Mutating a helical minibinder against an FCH domain protein

The target is a GMIP/FCHO2-like FCH domain-containing protein from Euteleostomi, and the sequence here may be just one domain of it. The site is a long helical surface where hydrophobic patches lie among polar and charged side chains.

Target sequence: MVSTEYRGAAIEESYSKSMSKLAKTASNCSALGTFAPMWDVFRVSADKLALCHMELMRKMNDLIRDITKYGEEQLKTHRKTKEEMGATVEAVQALQAQAGHLHKSKEGHQAKCVELERLKKEGAPHKELEKAELKSKKAAESFALCIEKYNRVGAEFEQKLSESAQVRLPVSP

Starting design, an 82-residue minibinder: MSEEEFFEDLEEQAEKLDDRIMEKVIELAKKILKNVPDKEEKKDAKAFLLILLKRLAVVMVFFLSEEAIEEVSEFLKEIKED

The predicted pose of the binder on its target:
Amino acid sequence: MVSTEYRGAAIEESYSKSMSKLAKTASNCSALGTFAPMWDVFRVSADKLALCHMELMRKMNDLIRDITKYGEEQLKTHRKTKEEMGATVEAVQALQAQAGHLHKSKEGHQAKCVELERLKKEGAPHKELEKAELKSKKAAESFALCIEKYNRVGAEFEQKLSESAQVRLPVSP
Amino acid sequence: MSEEEFFEDLEEQAEKLDDRIMEKVIELAKKILKNVPDKEEKKDAKAFLLILLKRLAVVMVFFLSEEAIEEVSEFLKEIKED
């Protein structure tokens, strides 16, 4: 069993657990507010995405292997196409990695915000509130940096889609 | 500038970028399927495109607009049915 497949399974489990926690957090928010129907819709959507992602990631691990094999066969026939197909697969993997980092940083920020609101509601000491606010701000900064990196990697992906003339035709607006 | 405005700007950029990427991938998929004449090669291309588009939609879960999600979902249904 290759190390990559084991790490892929661990990532899939972590992602599914994270999406389930997000759905629970949304459910708690819906219990608090007059927007309960809207929060229920978001909760159901998050639960569905968590389940779909877990199944998709298992299938994607098997199919990444098949895509790589398919791409290698095509590249043996077309040397320039080989370089472009490999770059395209790498670009998708790069964006996926950033999406994983983004998801974790968003969860971290949301968790710090939830803890801060809990402490405010409980009337926690001023010093404890200050510490929780600092943690929330640090998490927000980390989240913003992850979005910026996601956008940069996504822009590189978009550029590669436009450059792959032999494999894909340019998309016109 | 407020932190909230900064986040909203970054997220808006991500949404527009993801929507553009998905649109380009769908258009590429349509061109690939149009230019593959052999029935068995078209079947293999559909399987590859289905996987690629589903993976990309999951990657874009936070920012892809609901309109774009519906568009990709309809395209995936068309691919599966012939």

The binder's first helix runs along the target from Ala140 to Leu161. Its second helix meets target Met85 through Gln96, and the following loop reaches Leu102, His103 and Lys106. All structures and outcomes here are computed predictions, with no experiment behind them. Each trial mutates one binder residue in the template, meaning the best design so far.

Trial 1 puts asparagine in place of Leu17, a first-helix residue lying against target Asn151, Gly154, Ala155 and Glu158. The variant is predicted to bind more tightly and becomes the template. Asn17 only grazes Asn151, but binder Gln13 now meets that residue and binder Val25 reaches target Phe157. A smaller, polar side chain may suit this partly polar patch and let its neighbors settle closer.

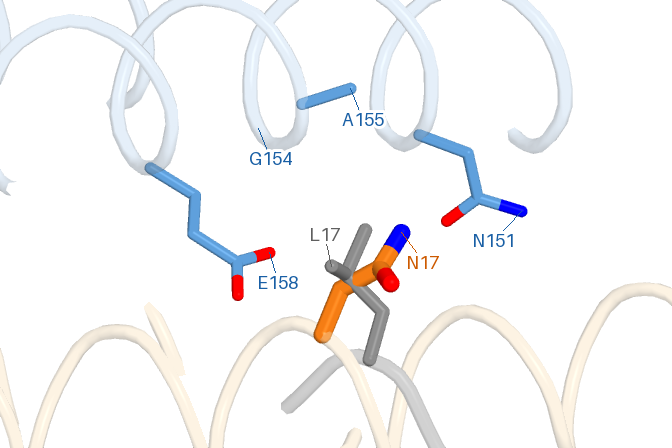
Asparagine (orange) in place of Leu17 (gray), with target Asn151, Gly154, Ala155 and Glu158 in blue. The close-ups each come from a single predicted structure, whose polar contacts are dashed; the discussion ignores those that don't recur across predictions.

Trial 2 tests arginine in place of Phe6, which brushes target Ala144 and Glu148 from the first helix. It scores below the template. Arg6 forms salt bridges with target Glu141 and Glu148, while binder Leu56 gains target Phe157 and binder Ile32 loses target Thr81. Exposed charge pairs compete with water, so they may contribute little.

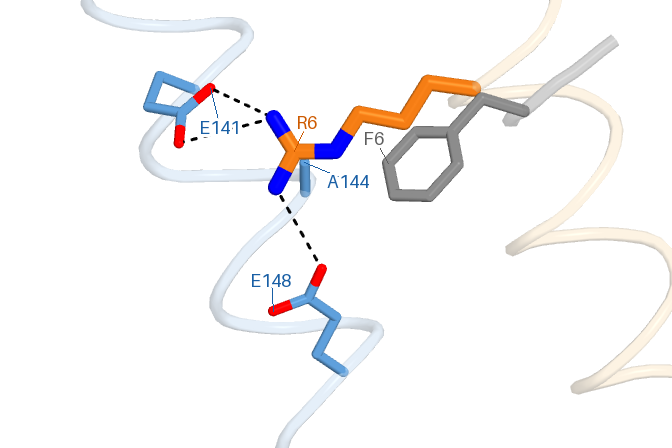
Arginine in place of Phe6, beside target Glu141, Ala144 and Glu148.

Trial 3 has leucine in place of Glu3, which lightly touches target Lys137 near the start of the first helix. Predicted binding is far weaker. Leu3 finds no lasting partner, and binder Gln13 leaves target Asn151. The glutamate may have helped by attracting the lysine and stabilizing the helix's amino end.

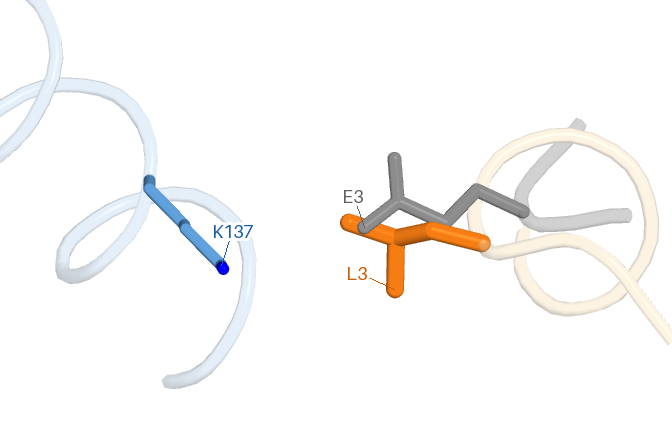
Leucine in place of Glu3, with target Lys137.

Trial 4 puts valine in place of Leu56, which rests on target Val92 from the second helix. This scores far below the template. No reliable bound arrangement emerges, so the new contacts are unknown. Valine is shorter and less favorable in helices, and either property could matter.

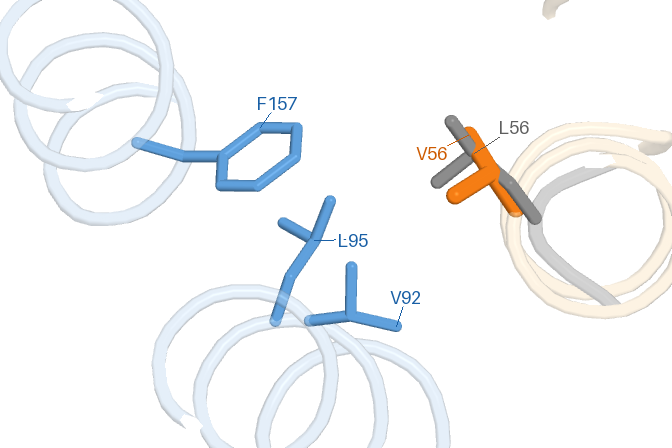
Valine in place of Leu56, with target Val92, Leu95 and Phe157.

Trial 5 tries alanine in place of Val59, a turn further along, against target Leu95 and Gln96. The result is about level with the template, which stays. Ala59 keeps Gln96 and gains a backbone hydrogen bond to target Tyr150. Binder Met60 now covers Leu95, and binder Arg55 trades target Val92 for a hydrogen bond to Gln96, so neighbors seem to compensate.

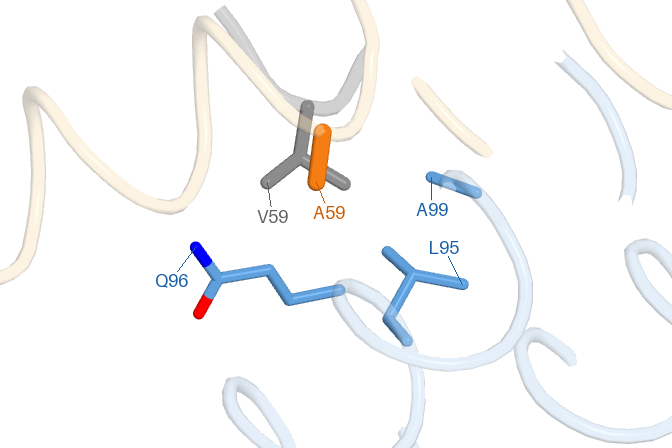
Alanine in place of Val59, with target Leu95, Gln96 and Ala99.

Trial 6 introduces alanine in place of Glu41, a second-helix residue just within reach of target His78. The variant is predicted to bind more weakly. Ala41 makes no consistent contact, suggesting that even a marginal polar interaction may be useful here.

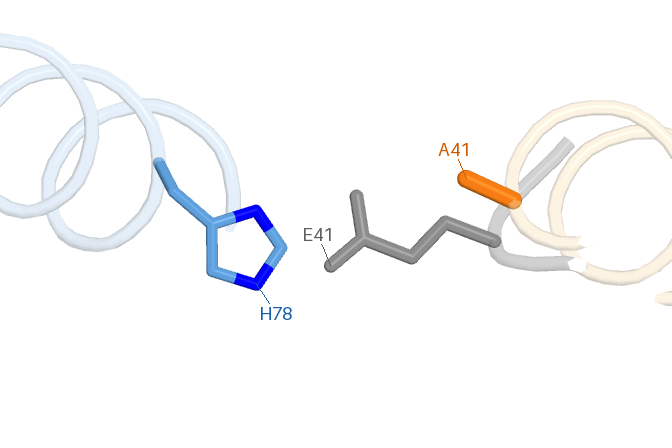
Alanine in place of Glu41, with target His78.

Trial 7 puts tyrosine in place of Asp18, a first-helix residue that lies against target Tyr150 and hydrogen bonds to it. It scores far below the template. Tyr18 only skims Tyr150, and the binder shifts: its Glu11 pairs with target Lys106, but its Leu10 and Gln13 lose contacts with target Asn151. The large ring probably cannot reproduce aspartate's compact hydrogen bond.

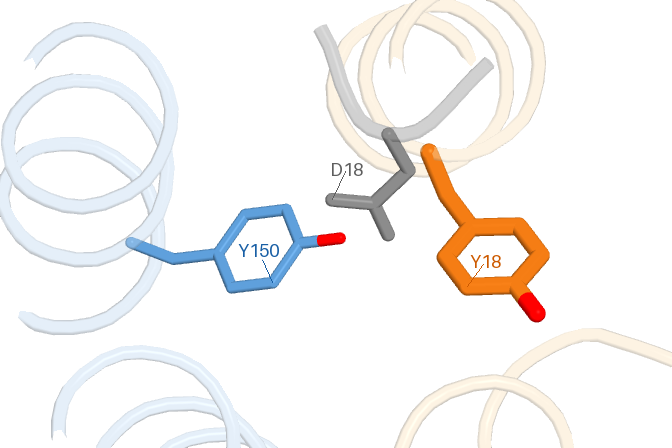
Tyrosine in place of Asp18, with target Tyr150.

Trial 8 tests phenylalanine in place of Val25, which sits in the first helix against target Phe157 and Leu161. Much weaker binding is predicted. Phe25 keeps only Leu161, and the binder moves, gaining contacts such as target Ala165 while its Ile32 and Phe63 lose target Thr81 and Ile147. The space appears too small for an aromatic ring.

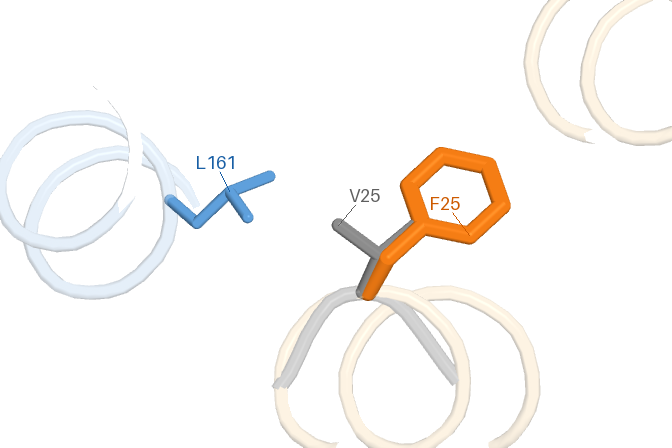
Phenylalanine in place of Val25 near target Leu161, with the old binder laid onto the new pose.

Trial 9 has arginine in place of Leu28, a first-helix residue in light contact with target Glu84, Thr88 and Leu161. The variant falls far below the template. It cannot be placed on the target with confidence. A long, charged side chain may fit poorly in this partly hydrophobic spot, despite the nearby glutamate.

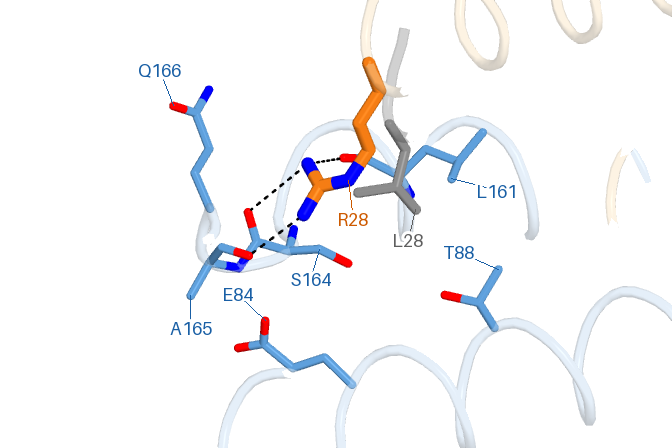
Arginine in place of Leu28, with target residues including Glu84, Thr88 and Leu161.

Trial 10 puts asparagine in place of Arg20, which extends from the first helix along target Glu158 and forms a salt bridge with it. This is predicted to bind far more weakly. The bound position becomes uncertain, plausibly because asparagine has neither the charge nor the reach to preserve that pairing.

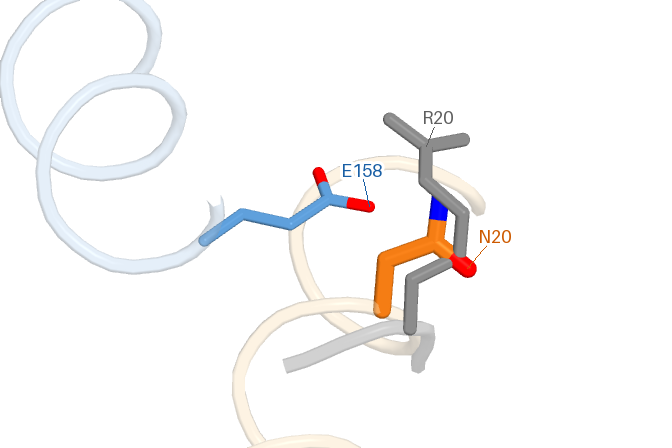
Asparagine in place of Arg20 near target Glu158, with the variant laid onto the earlier design's pose.

Trial 11 tries isoleucine in place of Phe7, whose ring covers target Ala140, Phe143, Ala144 and Ile147 from the first helix. It scores above the template and is carried forward alongside Asn17. Ile7 retains Ala140 and Phe143. Binder Glu3, Phe6 and Leu52 gain packing against target Ala140, Ala144 and Thr88, respectively, although binder Phe63 loses Ile147. Less bulk may let the helix lie closer to the small alanines.

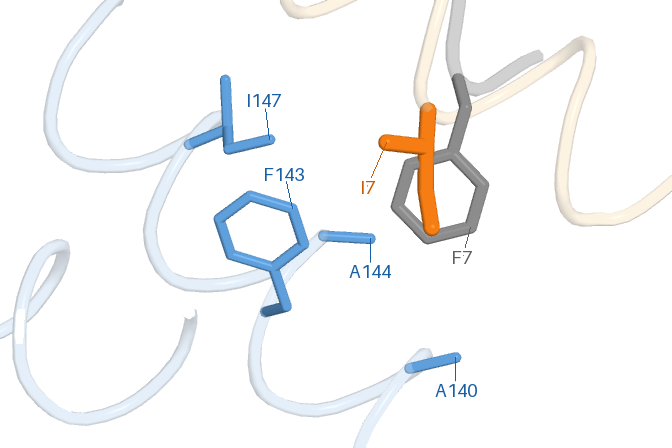
Isoleucine in place of Phe7, with target Ala140, Phe143, Ala144 and Ile147.

Trial 12 again puts arginine in place of Phe6, which now rests on target Ala144. The variant scores below the new template. Arg6 keeps Ala144 and pairs with target Glu148, but the binder shifts, its Lys24 losing target Leu161 and Ser162 and its Val25 losing Phe157. In both backgrounds, the added charge pairing seems insufficient to offset changes elsewhere.

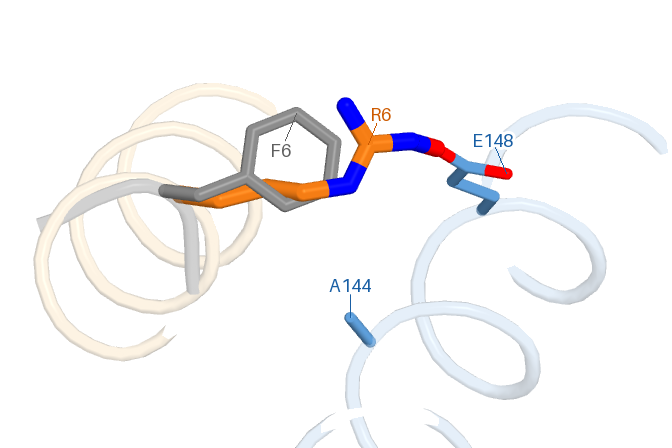
Arginine in place of Phe6 near target Ala144 and Glu148, with the old binder laid onto the new pose.

Trial 13 tests tyrosine in place of Phe63, a loop residue touching target Leu102 and Tyr150. Predicted binding weakens. Tyr63 keeps only Leu102, and the repositioned binder loses contacts including the salt bridge from its Lys31 to target Glu84. The extra hydroxyl may be hard to accommodate in this hydrophobic patch.

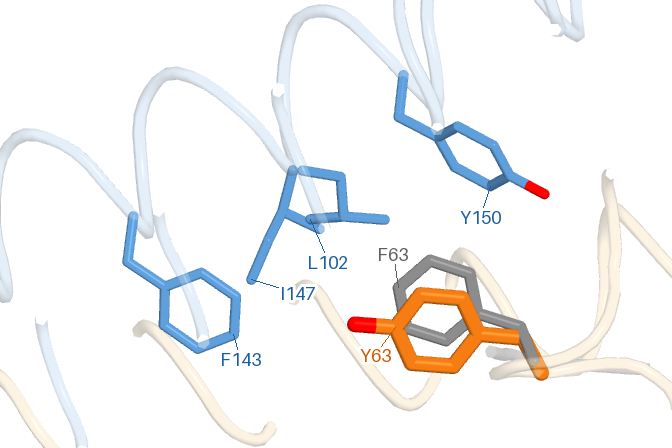
Tyrosine in place of Phe63 near target Leu102, Phe143, Ile147 and Tyr150, with the old binder laid onto the new pose.

Trial 14 has valine in place of Glu41, still in glancing contact with target His78. It is predicted to bind far more weakly. Val41 has no stable partner, binder Lys24 loses target Leu161 and Ser162, and binder Lys31 loses target Glu84. Like alanine, valine removes the charge, and its poorer fit to helices may add to the cost.

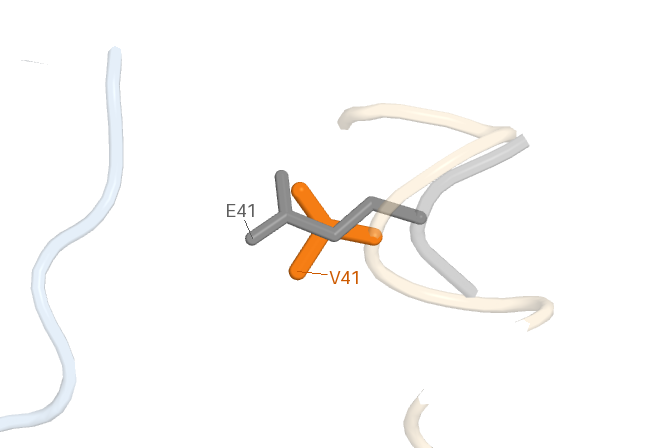
Valine in place of Glu41, with the old binder laid onto the new pose.

Trial 15 puts histidine in place of Phe48, which leans on target Met85 from the second helix. The prediction is essentially unchanged, and the template stays. His48 only brushes Met85, but binder Leu49 takes up that contact, perhaps compensating even as binder Leu56 loses target Phe157.

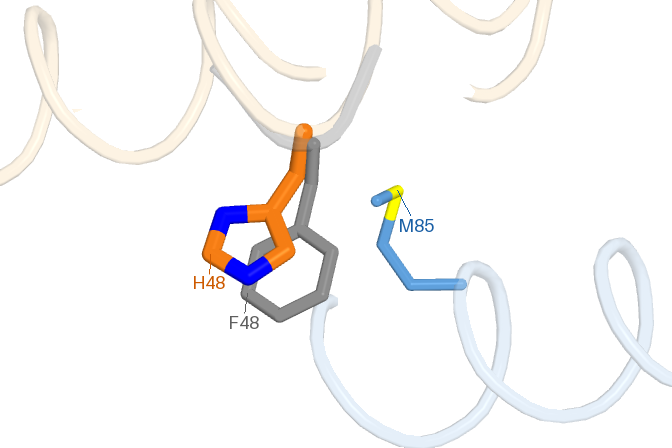
Histidine in place of Phe48, with target Met85.

Trial 16 tries aspartate in place of Glu74, on the binder's third helix and without a regular target partner. It scores about the same and is not kept. Asp74 likewise stays out of the interface and preserves the charge, which probably explains the indifference.

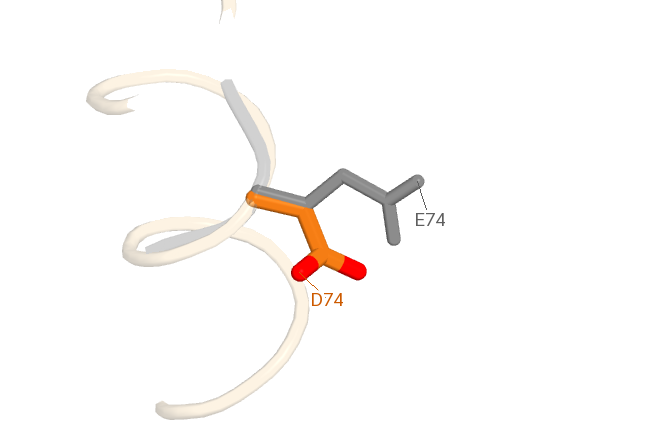
Aspartate in place of Glu74, with the old binder laid onto the new pose.

Trial 17 introduces glutamine in place of Pro37, which grazes target Gln74 from the loop between the first two helices. The variant scores far below the template. Gln37 holds no contact, binder Leu10 loses its backbone hydrogen bond to target Asn151, and binder Lys24 loses target Leu161 and Ser162. Such distant effects suggest that proline's rigidity helps position the helices.

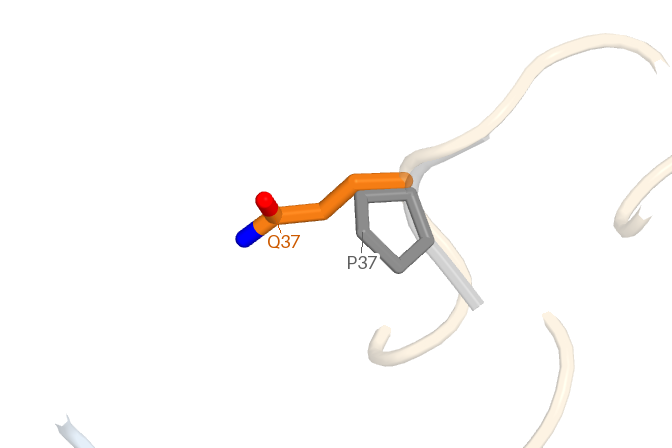
Glutamine in place of Pro37, with the old binder laid onto the new pose.

The best design comes from trial 11 and carries two mutations, asparagine in place of Leu17 and isoleucine in place of Phe7. It scores far above the start, and its interface is predicted with confidence.

Final sequence: MSEEEFIEDLEEQAEKNDDRIMEKVIELAKKILKNVPDKEEKKDAKAFLLILLKRLAVVMVFFLSEEAIEEVSEFLKEIKED

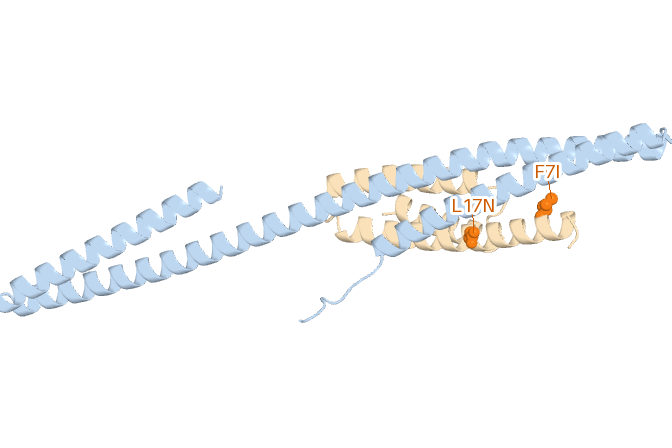
The final complex, with the target pale blue, the binder pale orange and the side chains that differ from the start as orange spheres.

For this target, the predictions favor a long hydrophobic face with closely fitted side chains. Binder Phe6, Ile7 and Leu10 cover the region around target Phe143 and Ala144, while binder Ile21 and Val25 meet target Phe157. Binder Leu52 and Leu56 rest on target Val92, and binder Phe63 on target Leu102 and Tyr150. Among the residues tried, the preferences are isoleucine at binder position 7, a small polar residue at 17, valine at 25, leucine at 56 and phenylalanine at 63. Positions 48, 59 and 74 tolerate the substitutions tested.

The predictions also favor keeping binder Asp18 hydrogen bonded to target Tyr150, and positive charges at binder positions 20 and 24 facing target Glu158, though position 24 is never itself mutated. They disfavor aromatic bulk at binder positions 18 and 25, arginine at 6 and 28, and the tested replacements of binder Glu3, Pro37 and Glu41, which appear to matter more than their modest contacts suggest.